How do you hold on to a patch of hydrophobic side chains when it is surrounded by charges of both signs? A partner has to cover the oily surface while giving the nearby acids and bases something in return for the water they lose. That is the problem posed by this site on a diguanylate cyclase from Luteitalea sp.

Here is the target, which may be a single domain of the protein: MSAHRTDRRAPHEVYDEDAFRHFLAIERRRAERAGRSLLLLLVDIRSEPNGSRSIDAPAAEALFSALAMSVRESDVIGWYRTGRSAGAVVTQGANGPAADVSRQIGERVAAVLSKHLPSRLRACFEVRVLQLQAPQKNRHA

And here is our starting design, an 89-residue minibinder: SSKERKRPIDYLRYILRRLREEIREEEGEEEEEEEGGLDEEDIEKEADRIFKKAEKSPDYKDIFEKVKPFKGYKELLKELVREERRRRQ

In silico complex, binder last:
């Protein structure tokens, strides 16, 4: 019979950098046309004083699992910068404008990371939430 | 080097998921989560609907142009529709 799969808990496809950035560009255009905000969640690895660090495979799995738990199934997850920045693109559908949404999502991601990563690994990562499209229509003026 | 067949699959999967959401929003109904069908006619109809909608969309035209040279991209889309339906079981 079929073997059980322990990694079925993460249905998100993790896109490579090229695809993720391409999809991000599409989502930005869609959000701009709709007059809605778009959020870009980033988990960056901090540089060390003596050299650069990159996200190894176990850490990457934990980061993308945490992102998947923090966003909807339809949200896009992938590498913003391979080995250095894990990302998620969050669309603010019909839920009205909320400047607080950016902070709430960032706190949710941080909380999930605290639960899944030892505190020393958490110190290696920085969670940022970028609001790329503020609802302002003054560009045409 | 790692851009062989995975790239078209990723593009088509993204389009499929986005357009499924858009179609659900346009219809305004959420009752029919009945994905029970692995009927080839239902899969083909969904794939054709996705294909036509993507082809007309200014948002997805660039991705679509990158996928069209891949031989068998329509069959690939049907397989992805089949996979998505299977996941819902």

Every structure and every change in binding I describe is predicted, and none is measured.

The binder's first helix sets Y11 and Y14 against the target's F23, with Y14 also reaching I26, E27 and V76. Charged side chains line the same helix, while the binder's D59 and Y60, in a loop, and I63, in helix 3, meet the target helix running from H22 to R33. Each round alters the best design so far, which I call the parent sequence.

We begin with R7Q and Y14F, both in helix 1, and this variant is predicted to engage the target less strongly than the parent sequence. Phenylalanine keeps the tyrosine's packing but has no hydroxyl to hydrogen-bond with the target's E27, and glutamine gives up the salt bridge to the target's D16. Either loss could matter, and we cannot separate them here.

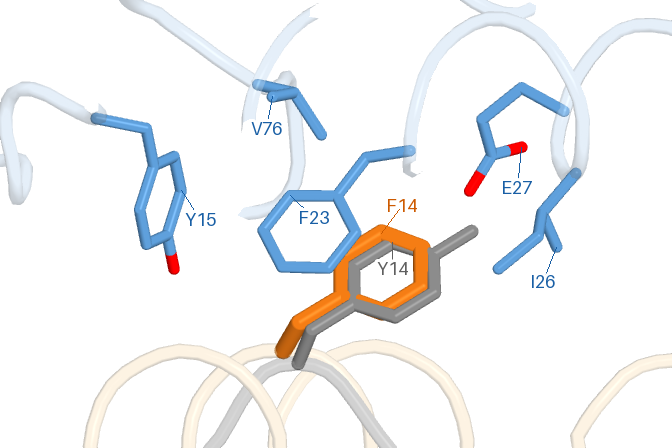
Y14F is shown among target residues F23, I26, E27 and V76, with the old side chain in gray, the new in orange and the target's in blue. Dashes in these pictures mark polar contacts in a single prediction; a bond that most other predictions lack is treated as absent in the text.

Round two concerns D10N, in the same helix, and computed binding worsens. The aspartate lies against the target's Y15, close to the negative charge of its D16. Asparagine keeps the packing and removes the apparent repulsion, so the contacts do not explain the loss.

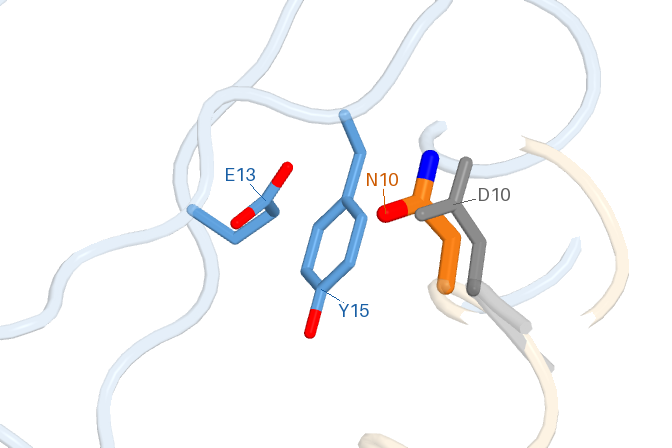
D10N is shown beside the target's E13 and Y15.

The predicted affinity conferred by R7Y with D59Y trails that of the parent sequence by a wide margin. Salt bridges to the target's D16 and R33 both go. The binder's Y7 finds no lasting partner, while Y59 lies along the target's R29, R30 and R33. Aromatic packing may be a poor exchange for charge pairing, though neither substitution can be blamed alone.

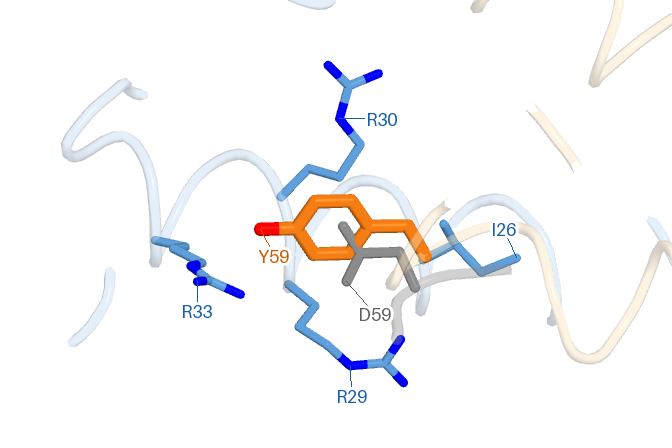
D59Y is shown with the target's R29, R30 and R33.

In round four, the model says Y14R greatly weakens the interface. Where tyrosine covered the target's F23, I26 and V76, the arginine variant cannot be placed reliably. You might expect it to pair with the target's E27, but a flexible, charged side chain is probably ill suited to so hydrophobic a spot.

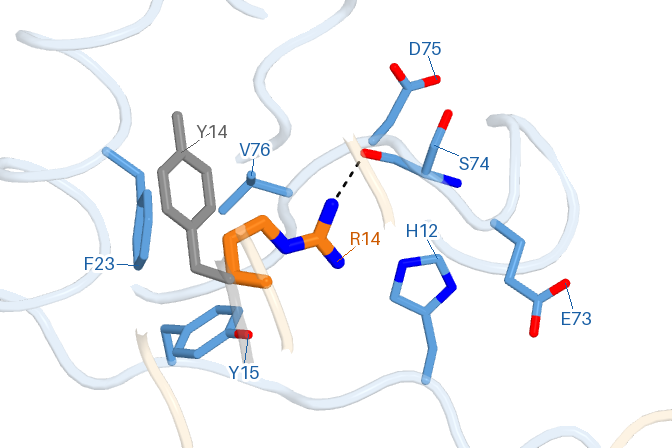
Y14R is shown with target residues including Y15, F23, S74 and V76.

Next, the model suggests that R17K, a turn further along the helix, leaves affinity about where it was. Arginine only grazes the target's P11 and E13, whereas lysine hydrogen-bonds to the backbone of its E73. Meanwhile the binder's E21 loses its hydrogen bond to the target's S74, perhaps cancelling the gain. We keep the starting design.

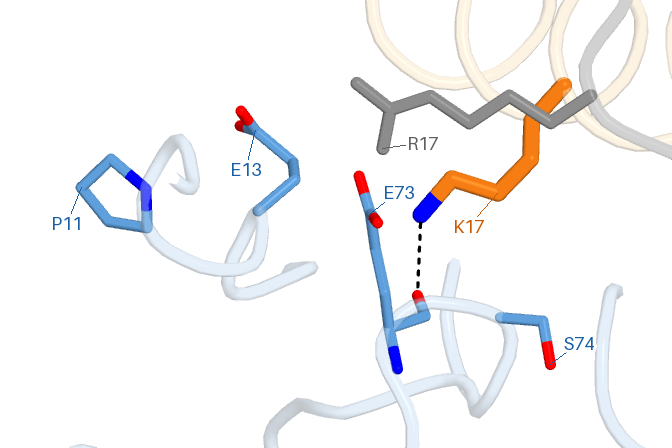
R17K is shown near the target's P11, E13, E73 and S74.

The R7K variant is expected to engage the target about as strongly as the parent sequence. The salt bridge moves from the target's D16 to its D18, which suggests that either positive side chain can serve this acidic stretch. A tie is not carried forward, so arginine stays.

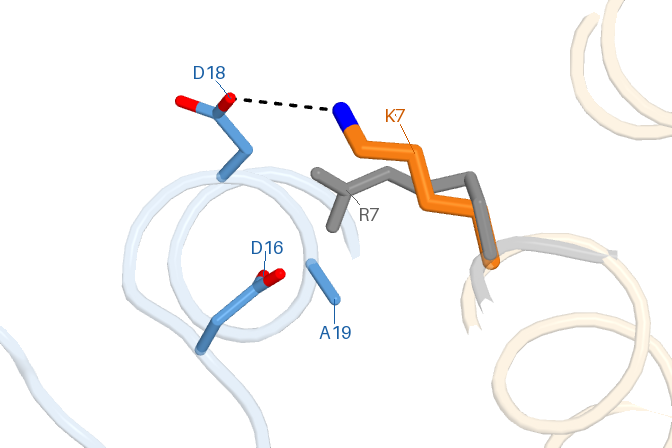
R7K is shown with the target's D16, D18 and A19.

Round seven pairs K3H with D10Y, and predicted binding worsens. Near the start of helix 1, histidine drops the lysine's salt bridge to the target's D18. Tyrosine still rests on the target's Y15, as the aspartate did. The lost bridge is a plausible cause, but we have already seen that position 10 is sensitive by itself.

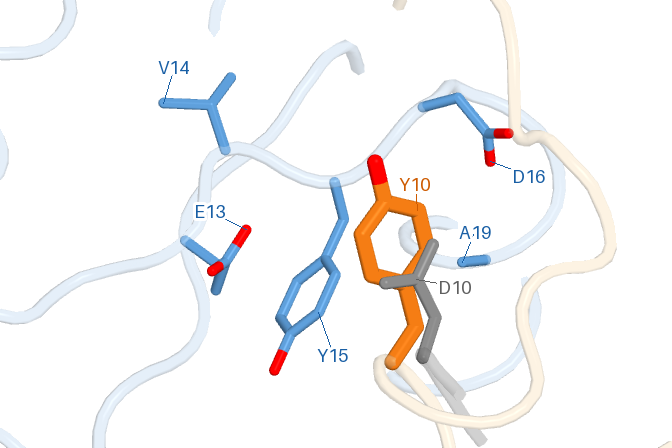
D10Y is shown with the target's E13, Y15, D16 and A19.

With Y14H, modelled affinity falls far short of the parent sequence's. The smaller, more polar ring still touches the target's F23 and V76, but loses I26 and E27, hydrogen bond included. The binder's Y60 also loses its hydrogen bond to the target's R30. New contacts form elsewhere along helix 1, apparently without making up the difference.

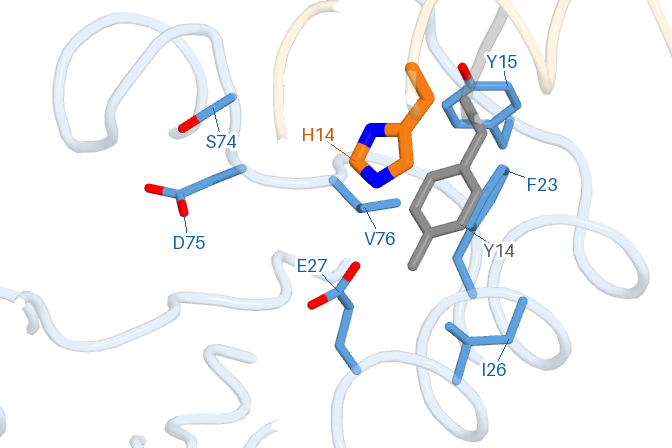
Y14H is shown among the target's F23, I26, E27 and V76.

For D59N with K66M, the model says the interface stays about as strong. In the loop, asparagine trades the salt bridge with the target's R33 for a hydrogen bond and adds a backbone hydrogen bond to R29. In helix 3, methionine leans on the target's H22 as lysine did. The binder's D62 also pairs with the target's R29, which may offset the lost bridge.

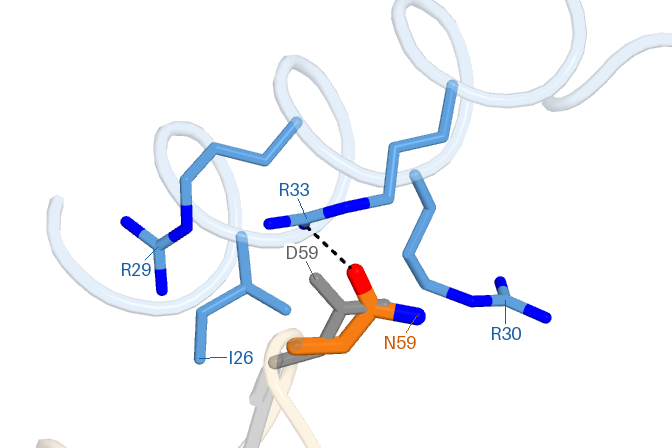
D59N is shown with the target's I26, R29, R30 and R33.

In round ten, Y14V leaves predicted affinity much lower than before. The tyrosine's packing and hydrogen bond give way to a complex with no trustworthy arrangement. Valine is hydrophobic, but presumably too short to span the target's surface from F23 to V76, and its branching is less favorable in a helix.

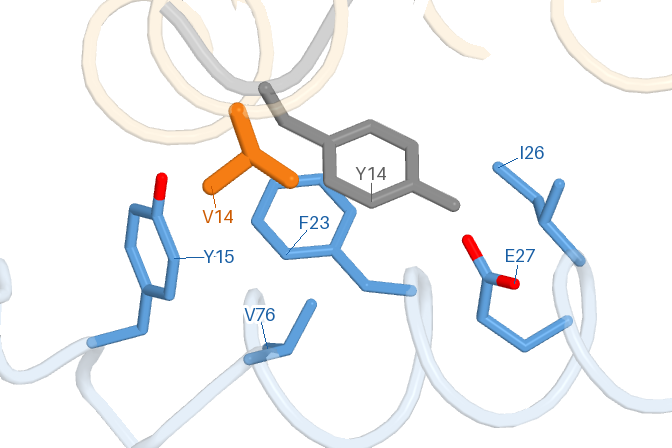
Y14V is laid onto the earlier design's pose, beside the target's F23, I26, E27 and V76.

The R18Q variant, again in helix 1, is predicted to engage the target more strongly than the parent sequence. Arginine forms a salt bridge with the target's E27, but also sits near its positive R30. Glutamine sheds both interactions and keeps the hydrogen bond to the backbone of the target's S74. Perhaps a smaller polar side chain makes that bond at less cost. R18Q joins the parent sequence.

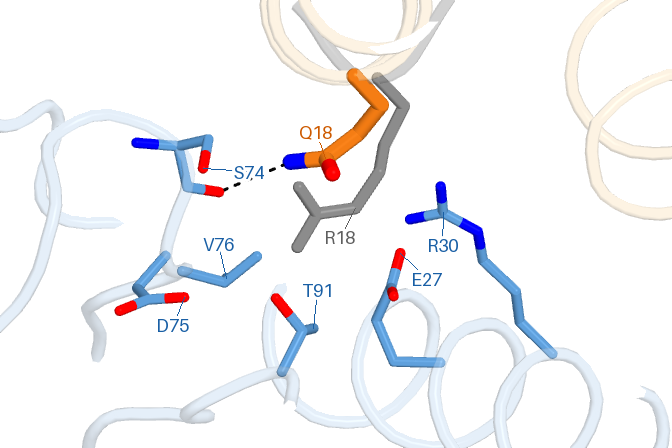
R18Q is shown with the target's E27, R30 and S74.

On this new background we return to D10N, and computed binding worsens sharply. The aspartate now lies near both E13 and D16 of the target, and asparagine again preserves the packing on its Y15. The contacts still offer no explanation, so be wary of assuming that neighboring like charges always need removing.

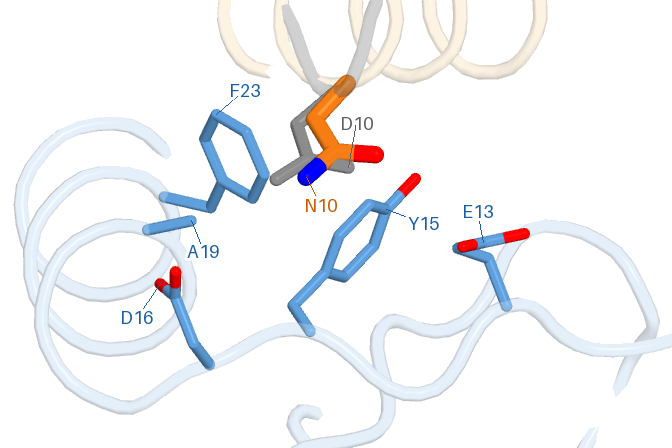
D10N is shown with the target's E13, Y15 and D16.

The affinity expected from R13F with E22F lies far below that of the parent sequence. These helix 1 residues form salt bridges with the target's E13 and R30, respectively. Phenylalanine can make neither, and the model settles on no dependable placement, so lost charge pairing is only a likely reason.

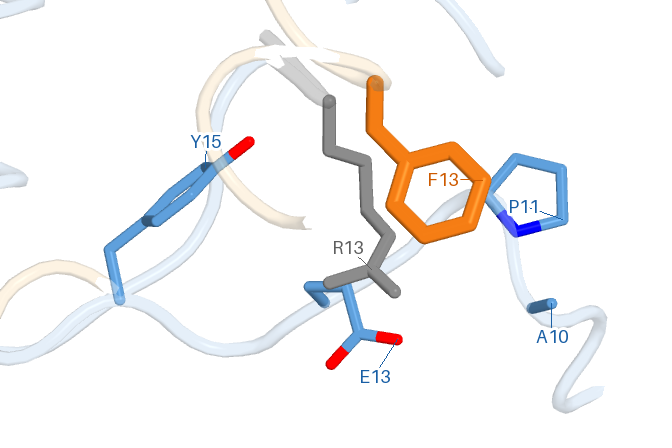
R13F is shown with the target's A10, P11, E13 and Y15.

Take R13F alone, and the model says it weakens the interface. The ring still lies against the target's E13, but the salt bridge is gone, suggesting that the charge matters beyond mere contact. The loss is smaller than with the pair, which implies that E22F adds damage in that setting.

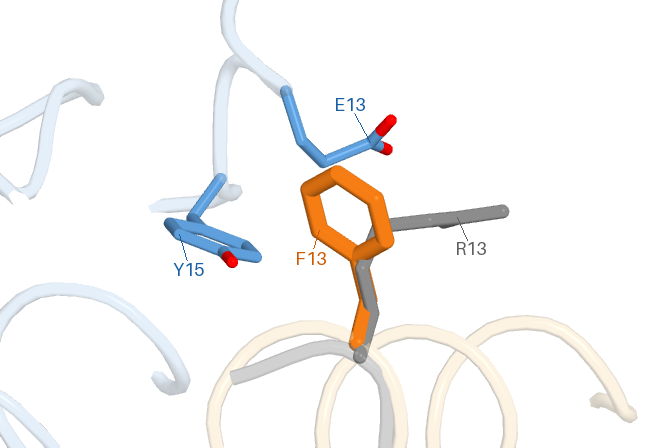
R13F is shown beside the target's E13 and Y15.

In round fifteen, the model suggests that G37E leaves affinity essentially unchanged. Neither glycine nor glutamate at this loop position makes a persistent contact with the target. The binder's R7 and R88 lose their salt bridges, without an evident overall cost.

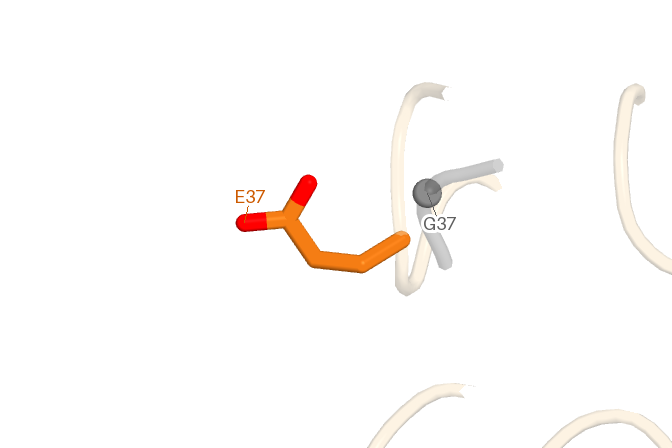
G37E is shown with no target residue near enough to be drawn.

The Q18K variant is predicted to hold the target about as well as the parent sequence. Lysine keeps the bond to the target's S74 backbone and restores both the salt bridge to E27 and the closeness to R30. Those are much the contacts arginine had, so relief of repulsion cannot by itself explain R18Q. Arginine's bulk or geometry may be the difference. Glutamine stays.

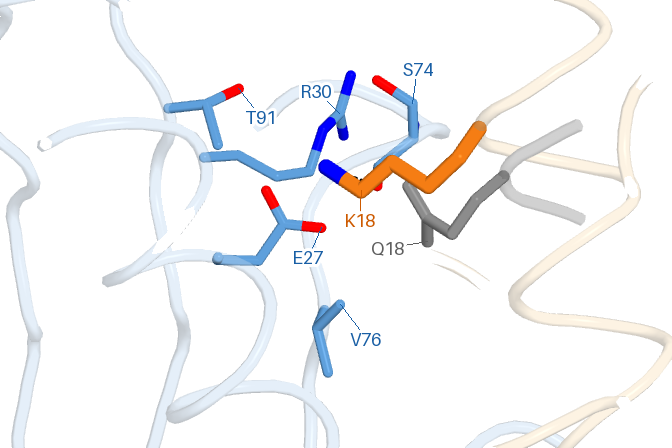
Q18K is shown with the target's E27, R30, S74 and V76.

Round seventeen combines R17Q with I63L, and modelled binding improves. Glutamine replaces the arginine's glancing contacts with a hydrogen bond to the target's E73 backbone. Leucine keeps the packing on the target's F23 and I26 while letting go of H22, and the binder's E21 gains a salt bridge to the target's R72. Lysine at 17 also bonded to that backbone without a gain, and neither substitution is tested alone, so the credit belongs to the pair. Both enter the parent sequence.

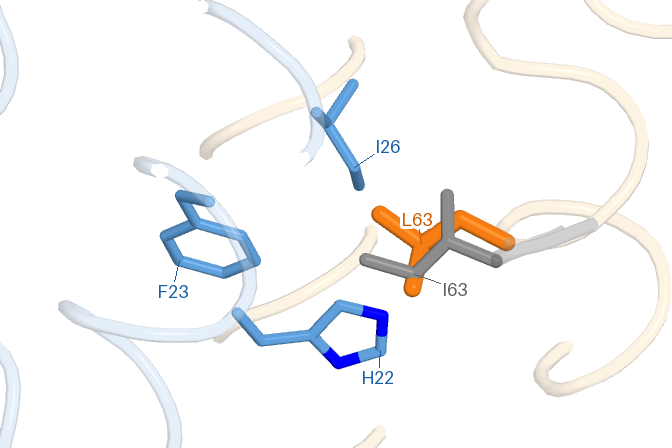
I63L is shown against the target's H22, F23 and I26.

The computed affinity conferred by G36D with K66E roughly equals that of the parent sequence. Loop position 36 has no stable partner before or after, and position 66 only brushes the target's H22, whichever charge it carries. Both seem too peripheral to matter much.

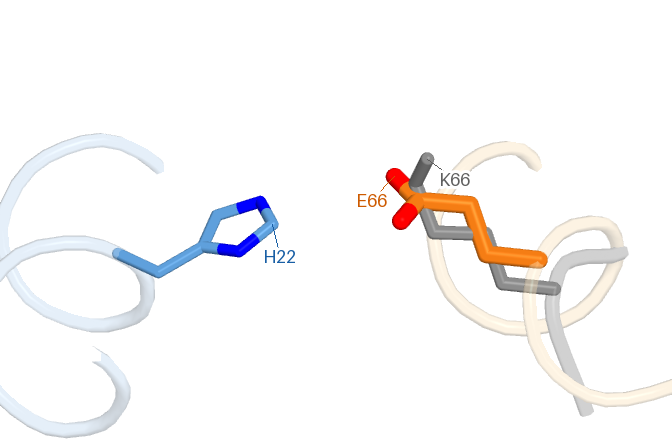
K66E is shown beside the target's H22.

For P58R, the model says the strength of the interface holds. The loop proline scarcely reaches the target's R33, whereas arginine packs against it, bringing like charges together. The binder's Y60 also loses its packing on the target's R30. These effects may balance, and the substitution is not kept.

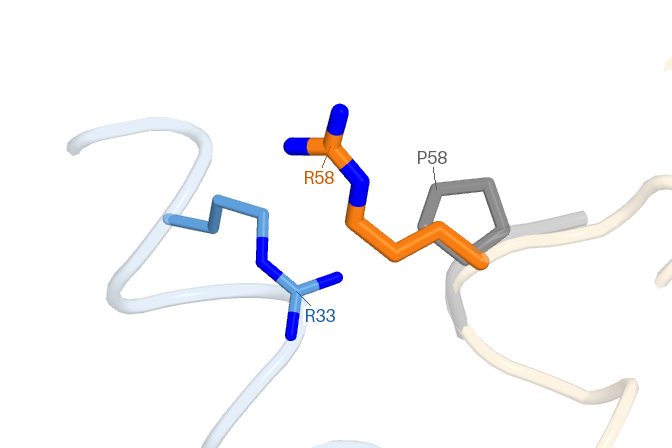
P58R is shown beside the target's R33.

The best design overall therefore carries R17Q, R18Q and I63L, and is predicted to bind better than the start, with a confidently modelled interface. Here is its sequence: SSKERKRPIDYLRYILQQLREEIREEEGEEEEEEEGGLDEEDIEKEADRIFKKAEKSPDYKDLFEKVKPFKGYKELLKELVREERRRRQ

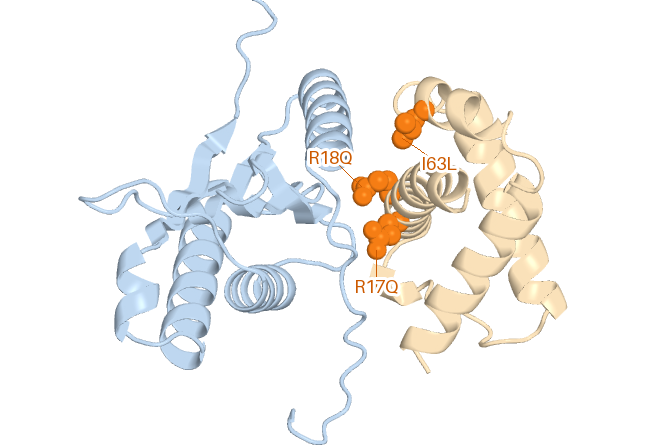
The whole final complex is shown with the target in pale blue, the binder in pale orange and the side chains that differ from the start as orange spheres.

So what does this target want from a binder? At the center, the predictions favor tyrosine at binder position 14, covering the target's F23, I26 and V76 and hydrogen-bonding to E27. Arginine, histidine and valine each cost a great deal there. The binder's Y11, Y60 and L63 complete the hydrophobic cover, although those two tyrosines are never varied.

Around that center, the predictions favor glutamines at binder positions 17 and 18, bonding to the backbone of the target's E73 and S74. The case for Q17 comes only together with L63, and at 18 lysine does about as well while arginine does less well. They also favor keeping aspartate at 10 and arginine at 13 and, less certainly, glutamate at 22, a positive residue at 7 and a small polar or acidic one at 59. Binder positions 36, 37, 58 and 66 tolerate the changes tried. What the predictions discourage is giving up the central tyrosine, neutralizing D10, or putting aromatic rings where the binder meets the target's charged rim with salt bridges.